# Designing a nanobody against a Mediterraneibacter DUF3459 protein

Target, a DUF3459 domain-containing protein from Mediterraneibacter (possibly one domain of it): MKSAKRERKYRKRLDTILNFYKKLIQLRKKLPVIANGTIRFLDEESEGVIGYVRELEGTKLVVLCNLCEEENKVVWQSEWDSYELLLGNYSDGKVDGTLRPYECKVMRSI

Starting nanobody binder, numbered sequentially along the chain: QVQLQESGGGLVQPGGSLRLSCAASGSISSSPFVGWYRQAPGKQREPVAISVLGLLPLYAEPVKGRFTISRDNAQNKVYLQMNSLKPEDTAVYYCWLFSLRRGGRSWGQGTQVTVSS

Modelled complex:
Amino acid sequence: MKSAKRERKYRKRLDTILNFYKKLIQLRKKLPVIANGTIRFLDEESEGVIGYVRELEGTKLVVLCNLCEEENKVVWQSEWDSYELLLGNYSDGKVDGTLRPYECKVMRSI
Amino acid sequence: QVQLQESGGGLVQPGGSLRLSCAASGSISSSPFVGWYRQAPGKQREPVAISVLGLLPLYAEPVKGRFTISRDNAQNKVYLQMNSLKPEDTAVYYCWLFSLRRGGRSWGQGTQVTVSS
């Protein structure tokens, strides 16, 4: 029998991912790179991470989502160090490849 | 625990079409994250298509414009329509969905797609 407390904890984390994606979908209306940019999935994704880069006309987005309770890291490209954090579901997100449990973030080239 | 079973694979000539189905043993209406991965012989498993909220489909570049992901919440199924198939599309195709109970993804068993040149 699973605890109702555990189910509420997972639901809260899922809700933060859902809210992040709702915001990303709204940004799609304003940012052509989100709607029409090419997509390259990151080759070193763990089963718990979805990561990809979008590019359109020199603008690049790095989108990283950790879908599990474990911390995960992606192989970081040095060109991304200069990117800005455009959106994230943790209030103190950083421009790096470290993803805390259920952390999602979008970084954009300047 | 939601169990997933893919079907619809098979042998097809280049230029042909297949529609893969992924049947879930429970409701998928509360699972906003579904996707398809594939694994070709001797290669790593790679993303093919990912659907977030049913509104944000993401396709790997080699399949963009040829493959379409969709879902039917009433029948608890996820689909991958594959058109203009190429020999490079030969792989085992796996569906997945995000499971709140697991706190992660649940995977199917896979279905073989073979495109002969």

All the structures and outcomes here come from computer prediction, and nothing has been measured.

## Step 1. What do the binder edits R101->Y, G103->Y and R105->F do?

They bring a large predicted loss against the baseline, which is the starting design. In the binder's CDR3, R101 and G103 only graze the target, while R105 hydrogen-bonds to the backbone of target E47. Phenylalanine's side chain cannot make such a bond, and three new rings may crowd the loop. The variant has no reliable pose, so the cause stays open.

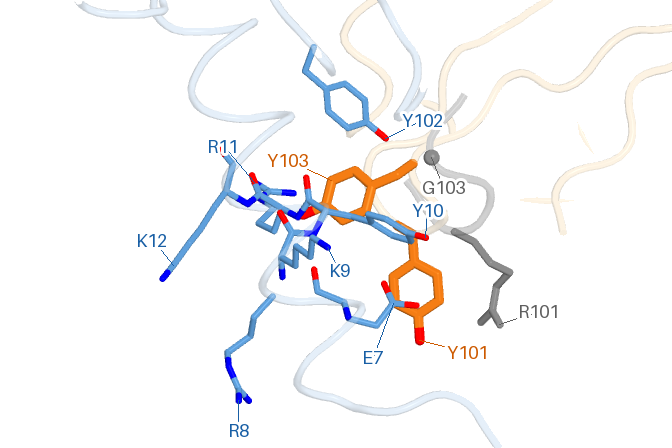
R101->Y and G103->Y near target E7, Y10 and Y102, laid onto the baseline pose, with old side chains gray, new ones orange and target residues blue. The close-ups each come from a single predicted structure, whose polar contacts are dashed; a bond that most other predictions lack is treated as absent in the text.

## Step 2. How does the binder fare with P32->T, L58->I, Y59->R and L100->H?

It comes out far behind in the prediction, with no dependable placement. Three of the edits alter hydrophobic contacts in the baseline: P32 in CDR1 against target L18, L58 in CDR2 against target I39 and Y52, and L100 in CDR3 against target Y10 and L14. Binder Y59 is peripheral. With three loops changed together, no single edit can be blamed.

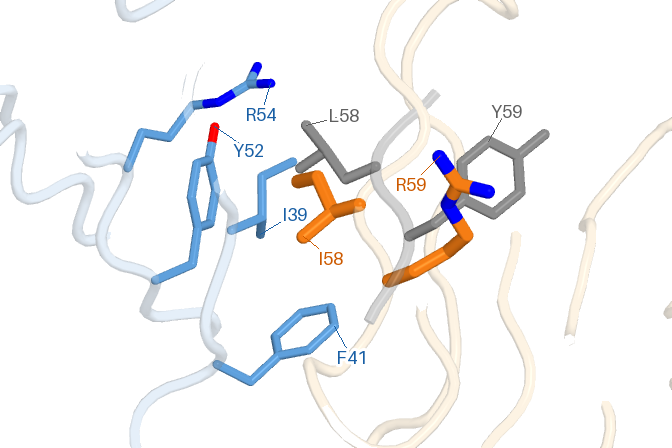
L58->I and Y59->R beside target I39, F41, Y52 and R54.

## Step 3. What follows from I50->E and Y59->F in CDR2?

The result is about level by the score, and the baseline stays. Binder I50 rests on target F41 and I50, whereas the glutamate keeps only F41. Binder F59 brushes target I39 and F41, as the tyrosine did. Elsewhere, the binder's R105 and W107 lose their hydrogen bonds to target E47, while its F98 reaches target G48 and its R101 reaches target Y10. These changes may offset one another.

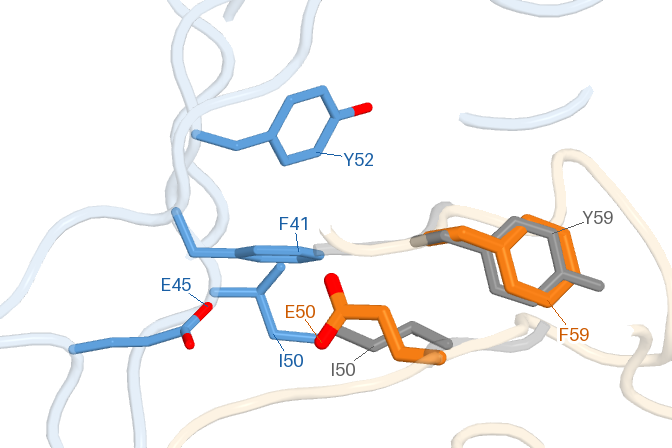
I50->E and Y59->F with target F41, E45, I50 and Y52.

## Step 4. Where do Y59->F and R105->Q leave the binder?

The pair is inferior by the score and is dropped. Glutamine keeps the hydrogen bond to the backbone of target E47, but binder W107 loses its bond to that residue, and binder I50 parts from target I50. Step 3 loses those contacts too at no evident cost, so they explain little. Since it also includes Y59->F, suspicion falls on R105->Q, whose lost positive charge may have suited the acidic E47.

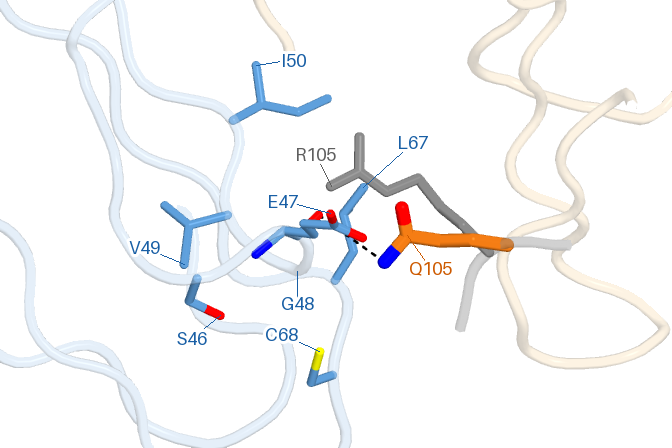
R105->Q by the target stretch from S46 to I50, with L67 and C68.

## Step 5. What comes of L53->Q and L58->M in CDR2?

The prediction is essentially unchanged, and neither edit is kept. Binder L53 leans on target Y21, but the polar glutamine only skims target I25. The flexible M58 preserves the leucine's contacts with target I39 and Y52 and adds F41. The pose shifts: binder F98 gains target I17, binder L56 leaves target I25, and framework E61 lets go of target T38 and I39.

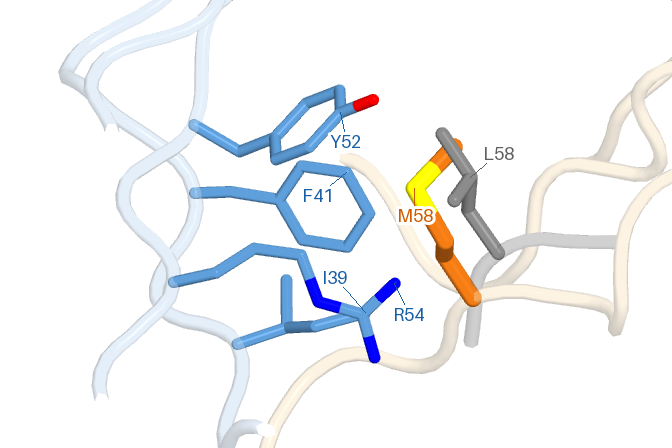
L58->M among target I39, F41, Y52 and R54.

## Step 6. What is the effect of I50->G, L100->F and R101->K on the binder?

The predicted loss is large, and no trustworthy pose emerges. Glycine removes the CDR2 side chain that covers target F41 and I50, which could leave a cavity. In CDR3, phenylalanine is bulkier than the leucine lying against target Y10 and L14. Either seems a likelier cause than the conservative change at 101, but neither is tested alone.

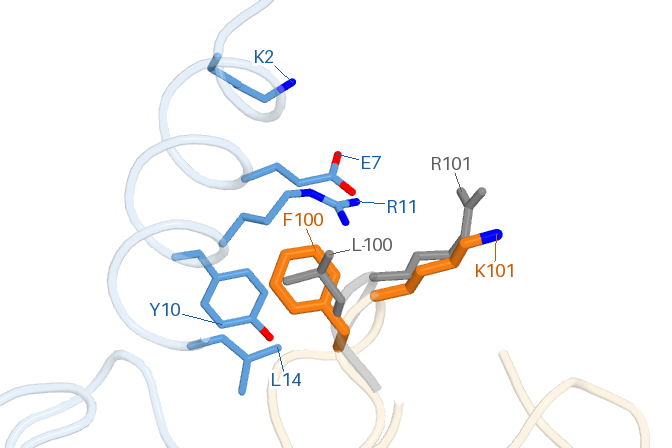
L100->F and R101->K near target K2, E7, Y10, R11 and L14.

## Step 7. How do S30->A, V52->M, R101->D and G103->Y affect the binder?

The variant is far inferior by the score and cannot be placed with confidence. Of the four baseline residues, only V52 in CDR2 makes a firm contact, with target Y21, and methionine may be too long there. G103->Y also appears in step 1, hinting that a ring fits poorly near target L67, C68 and Y102.

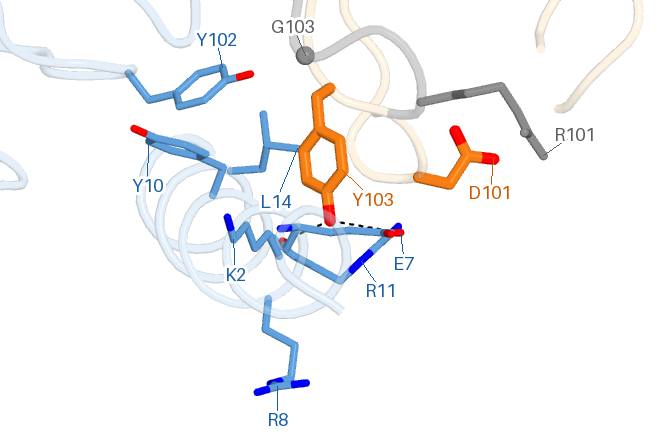
G103->Y and R101->D with target E7, Y10, R11, L14 and Y102.

## Step 8. What happens to the binder with L55->F, Y59->W and W96->Y?

It falls behind in the prediction. In CDR2, F55 touches target I25 as the leucine did, and W59 remains marginal. In CDR3, W96 lies against target I50, but the smaller tyrosine finds no stable partner. That lost packing is a plausible cause, and a new contact between binder L100 and target Y102 apparently does not repay it. The baseline stands.

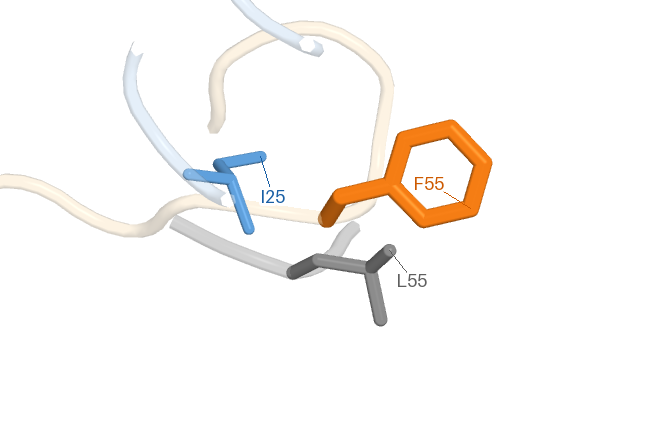
L55->F next to target I25.

## Step 9. What results from the binder edits V52->A, L55->H and G103->L?

A large predicted loss follows, without a credible pose. Alanine shortens the side chain that meets target Y21, and histidine brings polarity to the contact with target I25. Both could weaken CDR2's hold on this hydrophobic helix face. Leucine also adds bulk at 103, as the tyrosines did earlier.

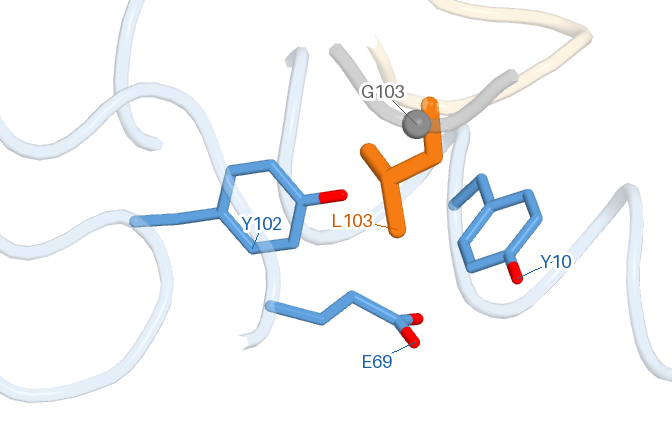
G103->L near target Y10, E69 and Y102, laid onto the baseline pose.

## Step 10. What do L100->H, R101->E and G103->S do in CDR3?

Together they come out ahead in the prediction and form the new baseline. Binder H100 keeps the leucine's contact with target Y10 but gives up L14. Binder E101 has no lasting contact, and S103 only grazes target C68, suggesting that a small side chain fits where larger ones may not.

Elsewhere, the backbone of binder S30 now hydrogen-bonds to target Y10 and binder F98 reaches target C68, although binder I50 loses target I50. The gain may come from the loops settling differently, and no one edit earns the credit. L100->H is also part of step 2, a reminder that a poor combination can contain a usable edit.

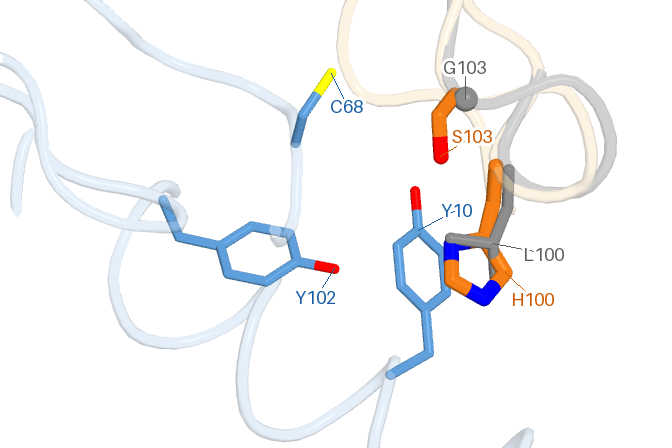
L100->H and G103->S with target Y10, C68 and Y102, the old binder laid onto the new pose.

## Step 11. How do L53->V, L55->R and L58->Y play out in CDR2?

They land far behind in the prediction, leaving the pose unresolved. In the current baseline, binder L53 meets target L18 and Y21, L55 meets target I25, and L58 sits against target I39, F41 and Y52. Shortening the first leucine, charging the second and enlarging the third probably disrupts this run of hydrophobic packing.

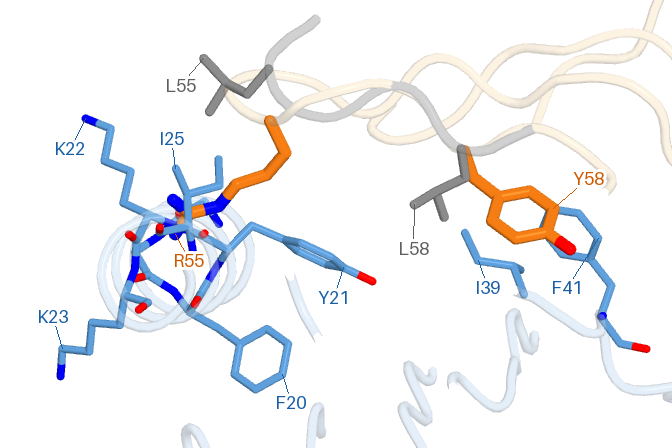
L55->R and L58->Y near target Y21, K22, I25, I39 and F41, laid onto the baseline pose.

## Step 12. What becomes of the binder with S30->F, I50->V, L58->S and Y59->F?

By the score it is greatly inferior, and its placement is uncertain. Valine at 50 and serine at 58 both withdraw hydrophobic bulk from around target F41, which may leave that strand surface poorly covered. Phenylalanine at 30 could also disturb the CDR1 backbone's hydrogen bond to target Y10.

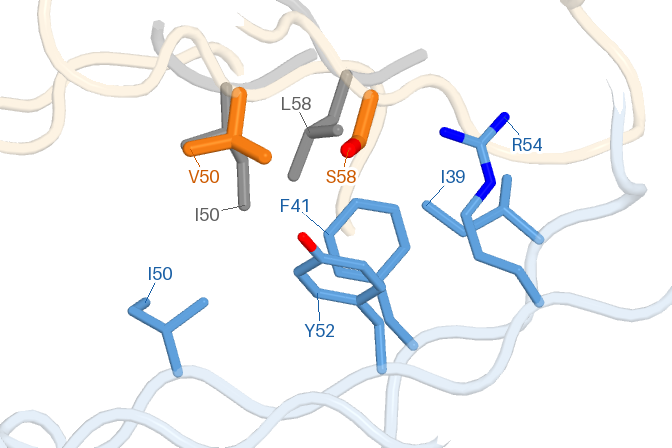
L58->S and I50->V with target I39, F41, I50, Y52 and R54.

## Step 13. What is the outcome of L55->F and L58->V in CDR2?

The pair gives a large predicted loss and no convincing pose. L55->F keeps its contact with target I25 in step 8, though on an earlier baseline, so L58->V is the stronger suspect. Valine may be too short to span target I39, F41 and Y52. So far only leucine and methionine at binder position 58 give a confident pose, suggesting a need for length without a ring or branching next to the backbone.

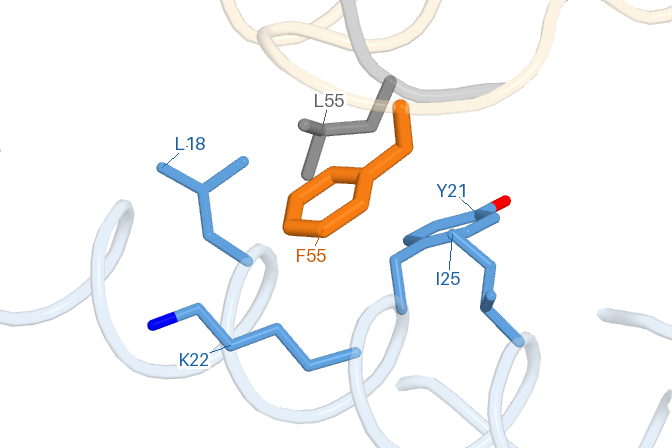
L55->F beside target L18, Y21, K22 and I25.

## Step 14. What changes with the binder edits S30->D, S31->I and V52->I?

The prediction is roughly a tie, so the baseline is retained. In CDR1, D30 keeps the backbone hydrogen bond to target Y10 and adds a salt bridge with target R11, while I31 just brushes Y10. Binder I52 rests on target Y21 as the valine did. Binder F98 gains target G48, but binder L53 loses target Y21. An attractive new charge pair does not guarantee a net gain.

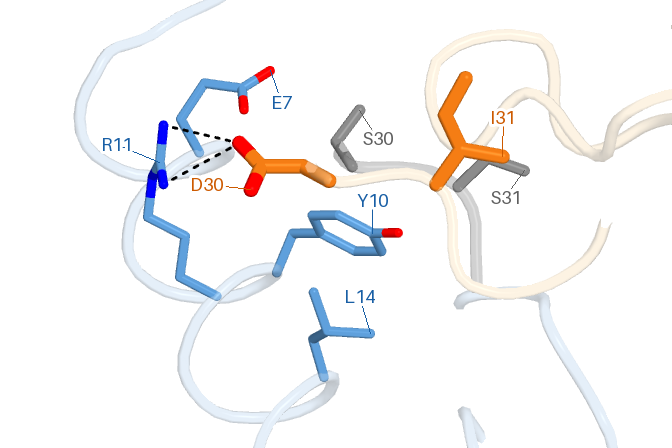
S30->D and S31->I with target E7, Y10, R11 and L14.

## Step 15. How does the binder respond to S30->D, V52->I, F98->W and G104->R?

This variant is superior by the score, and all four edits enter the baseline. In CDR3, W98 keeps the phenylalanine's contacts with target L67 and C68 and extends to G48. Binder R104, like the glycine, hardly meets target E47, though its charge may suit that neighbor. Binder D30 pairs with target R11 but also lies near the like-charged E7, and binder I52 stays on target Y21.

Because S30->D and V52->I are present in the tie of step 14, the gain more likely comes from the CDR3 edits. The broader ring at 98 is a plausible source, but it is not isolated.

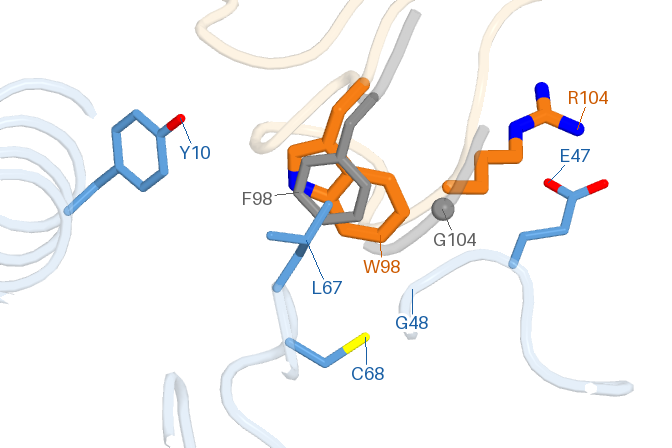
F98->W and G104->R with target Y10, E47, G48, L67 and C68.

## Step 16. What do the binder edits F33->V and I50->W bring?

They bring a predicted gain, and both are kept. In CDR1, F33 presses on target I50 and L67, which the smaller valine scarcely reaches. In CDR2, W50 covers target F41 and I50 as the isoleucine did, but with a wider surface. Shrinking one side chain may make room for the other.

Nearby binder residues find new partners: P32 meets target L67, L53 meets target L14 and L55 meets target L18. Meanwhile, binder L53 leaves target Y21, and binder H100 and W107 lose hydrogen bonds to target E7 and E47, respectively. The improved packing appears to outweigh these losses.

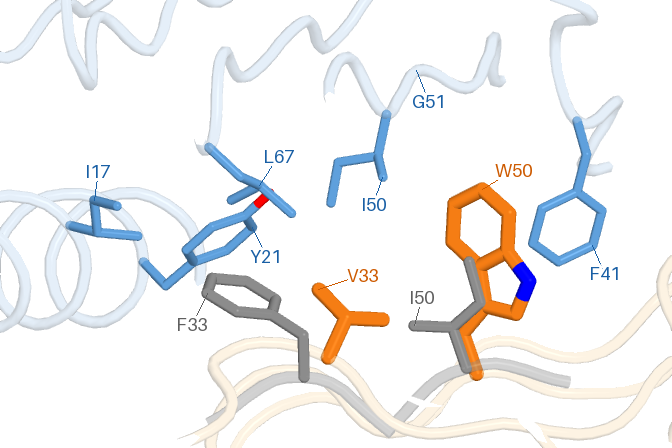
I50->W and F33->V among target I17, Y21, F41, I50, G51 and L67.

## What this target wants from a binder

The best design carries the edits of steps 10, 15 and 16. It comes out far ahead of the start in the prediction, with a confidently modelled interface.

Final binder: QVQLQESGGGLVQPGGSLRLSCAASGSISDSPVVGWYRQAPGKQREPVAWSILGLLPLYAEPVKGRFTISRDNAQNKVYLQMNSLKPEDTAVYYCWLWSHERSRRSWGQGTQVTVSS

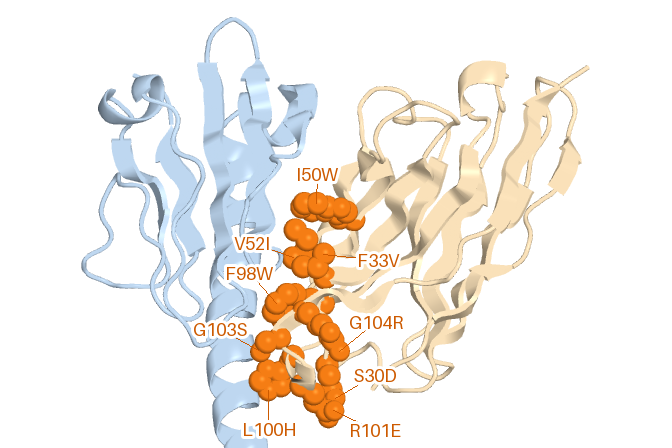
The whole final complex, with the target pale blue, the binder pale orange and side chains that differ from the start as orange spheres.

The predictions favor broad hydrophobic coverage. On the target's helix, L14, I17, L18, Y21 and I25 are met by aliphatic side chains at binder positions 32, 52, 53, 55 and 56. On its strands, I39, F41, I50 and Y52 are covered by leucine at binder 58 and tryptophan at 50, the latter alongside a small residue at 33. Framework P47 and A60 also rest on target F41. Tryptophan at binder 98 suits the target loops around G48, L67 and C68.

Polar contacts complete the predicted interface. Binder R105 and E61 hydrogen-bond to the backbones of target E47 and I39, respectively, while target Y10 takes a hydrogen bond from the backbone of binder D30 and packing from H100. Like charges remain between binder K64 and target R54, and between binder E101 and target E7, so not every feature of this design is necessarily helpful.

The predictions disfavor variants with bulk at binder 103, a smaller side chain at 50, short, beta-branched or aromatic residues at 58, or replacements for L55, W96 or R105. Every edit is tested in combination, so these are trends rather than rules for single positions.